A binder for the POTRA domain of BamA, an outer membrane protein assembly factor from Neisseria meningitidis serogroup B, faced a mixed chemical problem: covering exposed hydrophobic side chains on a helix and neighboring strands while accommodating the charges and backbone polar groups around them. All structures and binding effects described here were computed, and none was measured.

Target sequence: FRWGKVSIEGDTNEVPKAELEKLLTMKPGKWYERQQMTAVLGEIQNRMGSAGYAYSEISVQPLPNAETKTVDFVLHIEPG

Starting minibinder, 79 residues: QKQLALKRKQAKEDYEWFKQVFQEIAEDFAEFAAKAFRKAKKSHHHPPPASITSMVEKFIKNMEKQMLEYQQQMLRKLQ

The binder laid two helices against the site. Each mutant was compared with the parent sequence, meaning the best design up to that point. Edited positions always belong to the binder.

The first mutant combined I to W at position 25 with M to V at position 55. I25 had packed against target F1, P62 and F73, and M55 against target I58. Predicted affinity decreased sharply. No reliable bound arrangement emerged, so the two edits could not be told apart, and both were dropped.

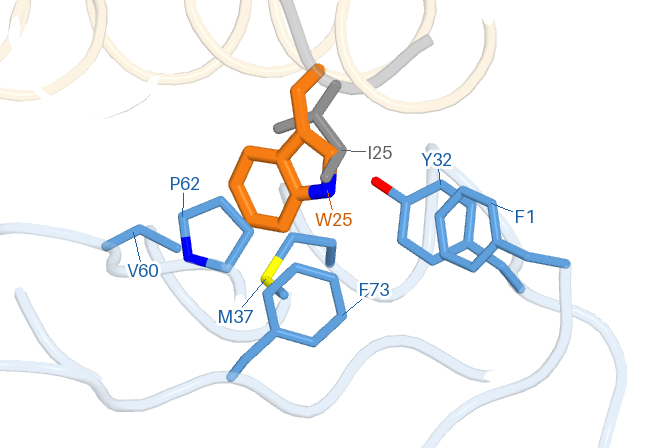
I to W at position 25, with the old side chain gray, the new one orange, and target F1, Y32, M37, V60, P62 and F73 blue. Throughout, dashed lines are the polar contacts of just the one model drawn; the text follows the consensus of the predictions, so the two can differ.

The next mutant carried F to Y at position 29, A to L at 36, P to E at 49 and S to R at 51. F29 had rested on target L41 and V60, and S51 had hydrogen-bonded to target Q45; the other two lacked steady contacts. It came out ahead in the prediction and became the parent sequence.

Y29 kept the ring's packing and added a hydrogen bond to the backbone of target I58. L36 reached target Q45, while E49 found no partner. R51 formed a salt bridge with target E57 and bonded to the backbone of target Y55. Adding polar bonds while preserving packing probably helped, though no edit could be credited alone.

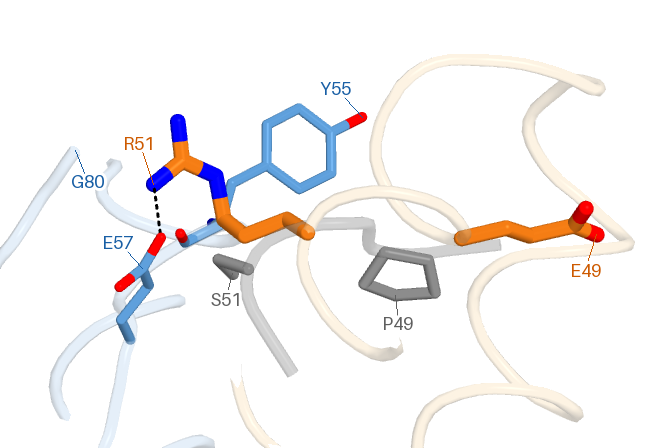
S to R at position 51 and P to E at 49 near target Y55, E57 and G80, with the old binder laid onto the new pose.

P to G at position 48 removed a proline that lay against target Y55. The edit was predicted to be beneficial and was kept. Glycine only grazed that tyrosine, but binder L36, A40 and H45 now met it. A more flexible backbone may have let these neighbors settle around the ring.

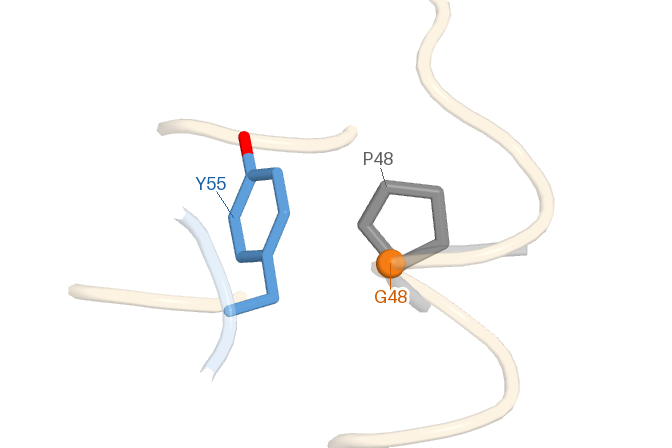
P to G at position 48, beside target Y55.

D to L at position 14 came with F to Y at position 59. D14 had touched target A66, and F59 had just brushed target V60. This mutant was expected to be a weaker binder and was set aside. L14 still touched A66, and Y59 packed more fully against V60. Target Y55 lost contact with binder L36 and I52, but the local contacts offered no clear explanation.

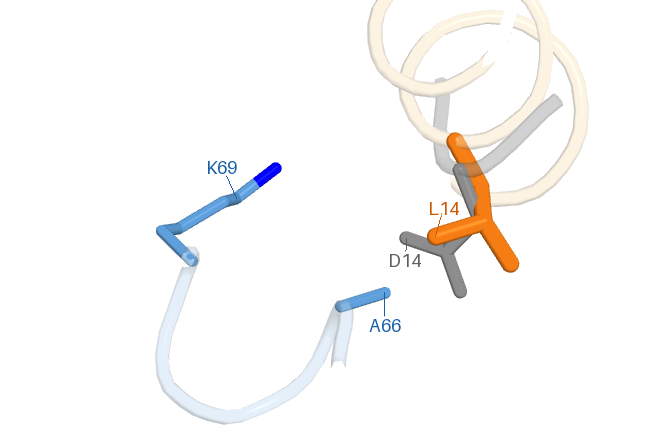
D to L at position 14, with target A66 and K69.

Another mutant joined E to Y at position 24, E to R at 31, A to R at 40 and G to K at 48. On the target, E24 had contacted F1 and R34, E31 had contacted Q35 and T38, and A40 and, faintly, G48 had touched Y55. The combination was predicted to impair binding and was not kept. Y24 and R40 gained hydrogen bonds to the target backbone, and K48 made no lasting contact. R31, however, sat near target R34, where repulsion may have outweighed the gains.

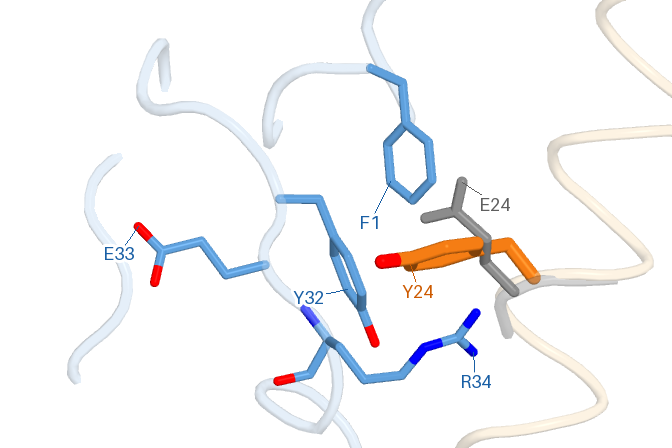
E to Y at position 24, with target F1, Y32, E33 and R34.

Y to H at position 29 replaced the residue that covered target L41 and V60 and bonded to the backbone of target I58. The mutant came out far behind in the prediction, so tyrosine stayed. Of those partners, histidine retained only V60. Its smaller, more polar ring probably could not both cover the hydrophobic patch and reach the strand.

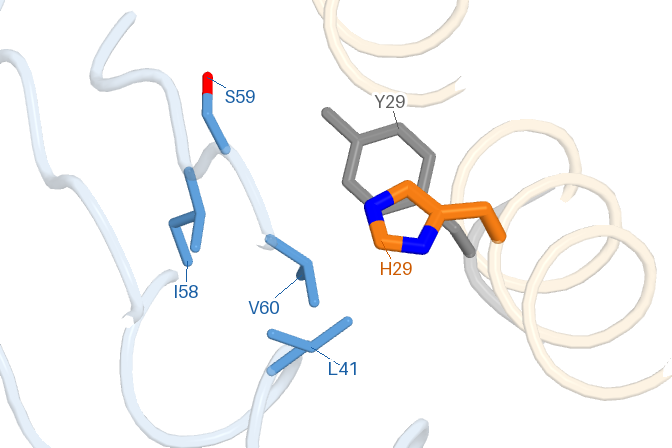
Y to H at position 29, with target L41, I58, S59 and V60.

K to R at position 39 was paired with H to N at position 45. K39 had skimmed target Y55, and H45 had leaned on it from the binder's loop. The pair was predicted to be neutral, leaving the parent sequence unchanged. N45 kept the tyrosine contact and R39 remained peripheral, which may explain why little changed.

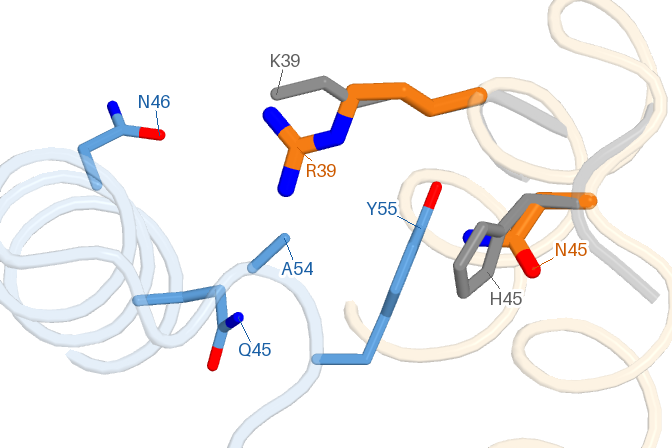
K to R at position 39 and H to N at 45, with target Q45, N46, A54 and Y55.

Next came S to E at position 43 and E to K at position 57. S43 had scarcely reached target Y55, and the binder's E57 had no steady partner. Predicted affinity increased, and both edits were carried forward. The longer E43 hydrogen-bonded to target Y55, a plausible source of the gain, although an indirect effect of K57, which stayed off the interface, could not be excluded.

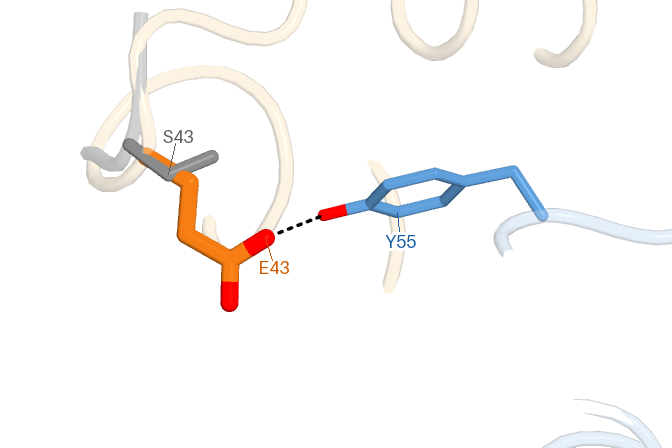
S to E at position 43, beside target Y55.

F to I at position 32 accompanied Q to R at position 66. F32 had lain across target T38, L41, G42 and Q45, and Q66 had bonded to the backbone of target P62. The pair was predicted to be strongly deleterious and was discarded. The binder could no longer be placed with confidence. Isoleucine may have fitted poorly where a flat ring had covered a helical glycine, but the edit at 66 could also have been responsible.

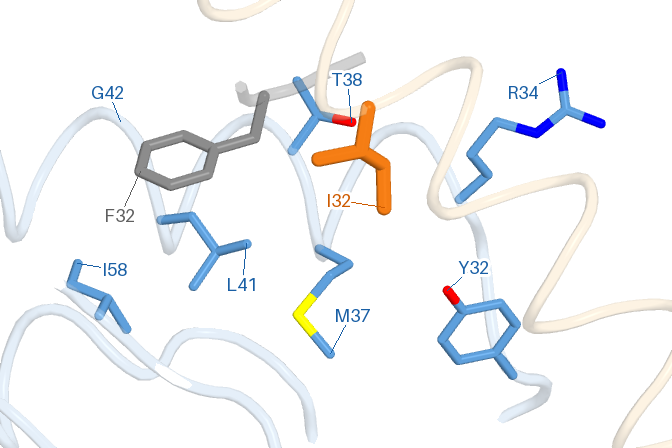
F to I at position 32, with target residues including T38, L41 and G42.

E to T at position 24 and E to K at position 31 replaced two glutamates. E24 had touched target F1 and R34, while E31 had hydrogen-bonded to target Q35 and touched T38. The mutant came out behind in the prediction and was dropped. T24 met target F1 and Y32. K31 lost the hydrogen bond and lay close to target R34, again suggesting repulsion between positive charges.

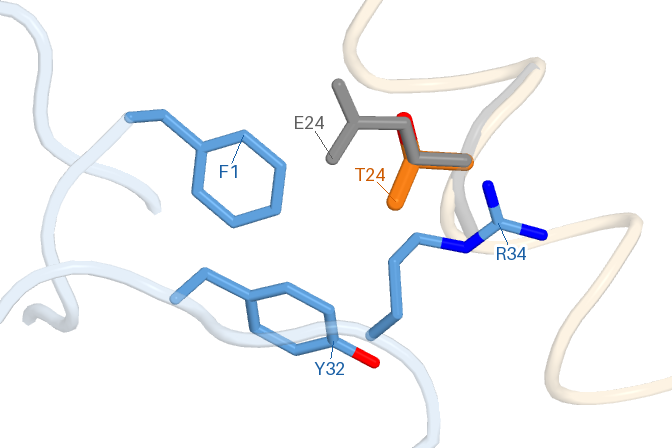
E to T at position 24, with target F1, Y32 and R34.

V to L at position 21 was combined with K to Y at position 58. V21 had nestled against target F1 and V71, and K58 had formed a salt bridge with target E57. Predicted affinity decreased, and the parent sequence stood. L21 added target P64 to its contacts, whereas Y58 only brushed target S59. Losing the charge pair may have cost more than the extra packing returned.

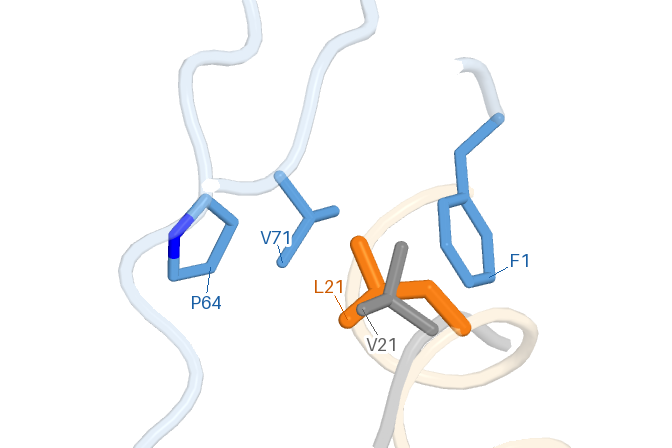
V to L at position 21, with target F1, P64 and V71.

E to T at position 24 was then made alone, replacing the side chain that lay against target F1 and R34. It was predicted to be neutral and was not adopted. Threonine kept F1 and exchanged R34 for target Y32. This tolerance pointed to K31 as the likely liability in the earlier pair.

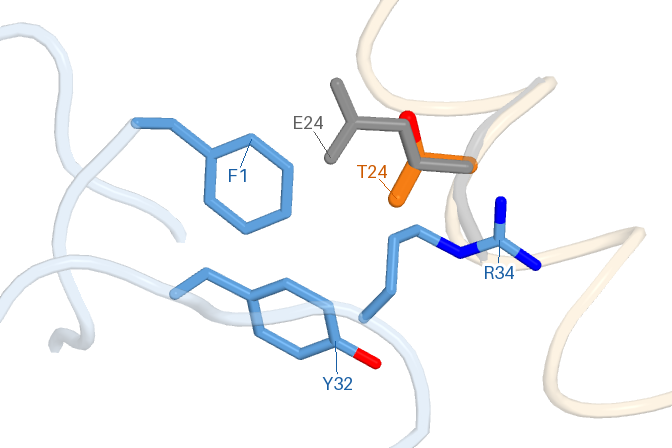
The single edit E to T at position 24, near target F1, Y32 and R34.

I to W at position 25 also appeared alone. In this parent sequence, I25 contacted target F1, Y32 and F73. The mutant was expected to be a much weaker binder, and isoleucine remained. W25 reached target M37, V60, P62 and F73, but binder Y29 lost target L41, and binder E24 and E27 lost their packing against target R34. The bulky indole apparently made its contacts at its neighbors' expense.

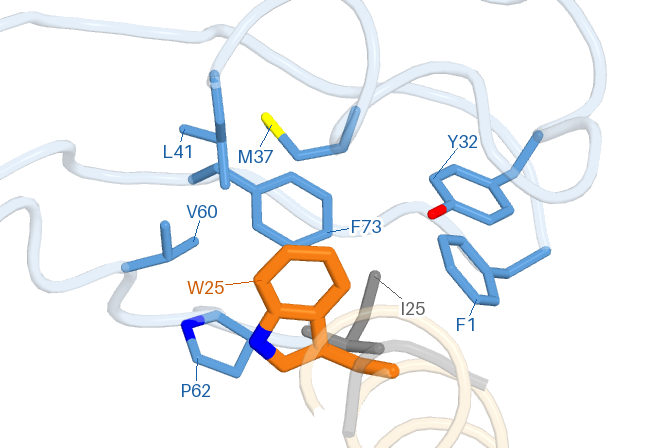
I to W at position 25, among target F1, Y32, M37, L41, V60, P62 and F73.

D to E at position 28 came with A to K at position 40. D28 had formed a salt bridge with target R34 and hydrogen bonds with target Y32, Q35 and T38; A40 had held target Y55 through packing and a backbone hydrogen bond. The edits were predicted to impair binding severely and were rejected. E28 made several hydrogen bonds but lost the salt bridge, and K40 left Y55 for the backbone of target A54. Either longer side chain could have spoiled a close fit.

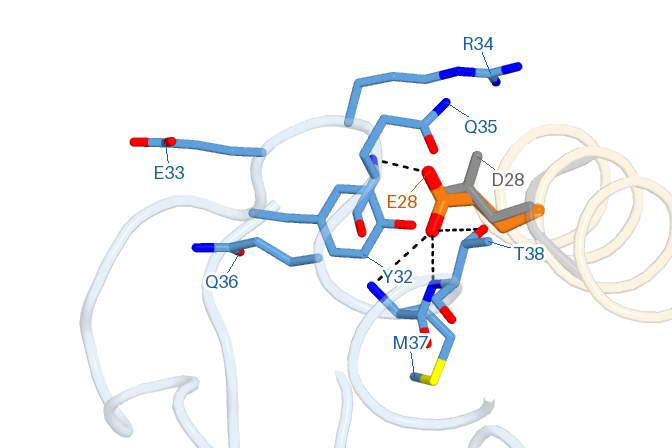
D to E at position 28, with target Y32 through T38.

Y to D at position 29 put a carboxylate where the tyrosine had engaged target L41, V60 and I58. Predicted affinity decreased steeply, and the edit was dropped. No dependable complex was obtained. As with histidine, hydrophobic cover was probably lost, here with the added cost of stripping water from a charge.

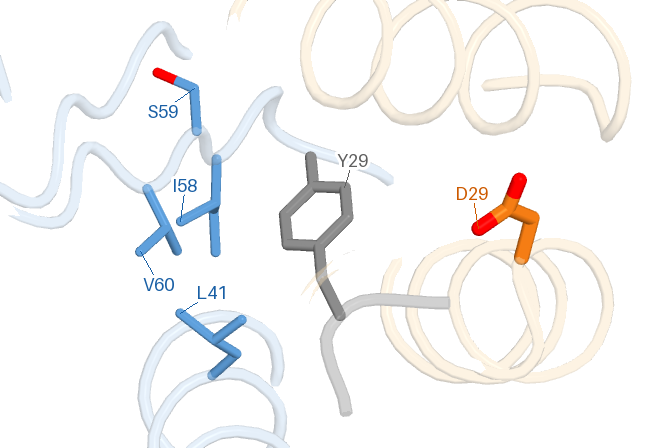
Y to D at position 29, laid onto the earlier design's pose, with target L41, I58, S59 and V60.

E to W at position 27 was paired with K to Y at position 58. Both old residues had made salt bridges, E27 with target R34 and K58 with target E57. The mutant came out behind in the prediction and was not retained. W27 still lay against R34, but Y58 had no stable partner. Packing seemingly did not compensate for the lost charge pairs.

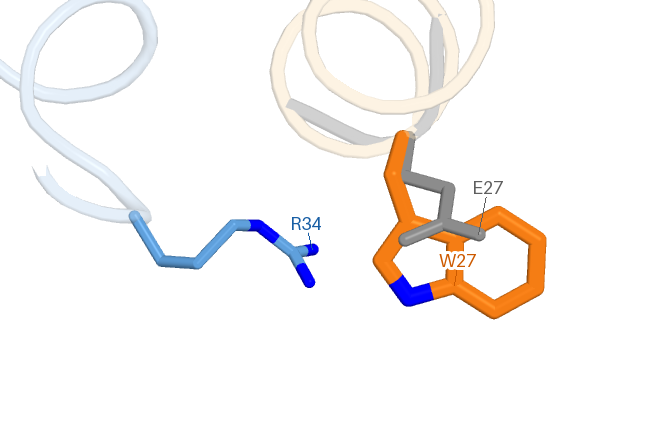
E to W at position 27, beside target R34.

L to R at position 68 and Q to K at position 71 changed residues of the second helix that had no steady target contact. The pair was predicted to improve binding and was kept. Neither new side chain engaged the target, although binder M55 regained target I58. The contacts did not readily explain the gain.

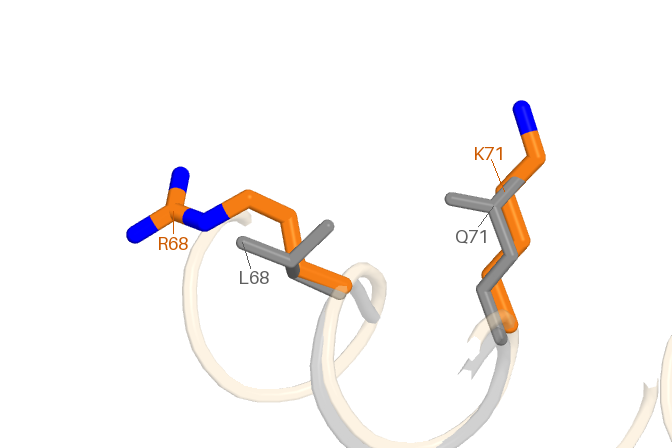
L to R at position 68 and Q to K at 71, with no target residue close enough to be drawn.

This last mutant was the best overall and came out far ahead of the starting design in the prediction. It carried Y29, L36, E43, G48, E49, R51, K57, R68 and K71.

Final sequence: QKQLALKRKQAKEDYEWFKQVFQEIAEDYAEFAAKLFRKAKKEHHHPGEARITSMVKKFIKNMEKQMREYKQQMLRKLQ

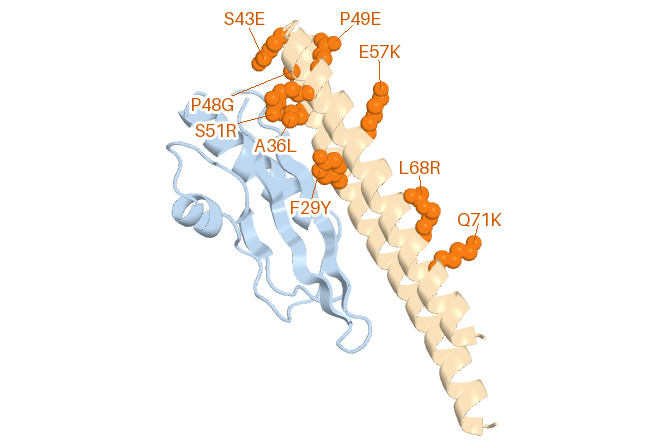
The final complex, with the target pale blue, the binder pale orange and side chains that differ from the start as orange spheres.

The predictions favored a hydrophobic face on the binder's first helix: W17, V21 and a modestly sized I25 around target F1, a tyrosine at 29 that covered target L41 and V60 while bonding to the strand, and probably a flat ring at 32. Around this face they favored complementary charges, with binder E27 and D28 facing target R34, and binder R51 and K58 facing target E57. Target Y55 was best surrounded by binder L36, a small A40 and a hydrogen-bonding E43, with glycine nearby at 48.

The clearest things to avoid were tryptophan at 25 and smaller polar or charged residues at 29. Combined edits also argued, less directly, against a positive charge at 31 and against giving up the flanking salt bridges. Additional contacts did not reliably raise predicted affinity when they displaced interactions already in place.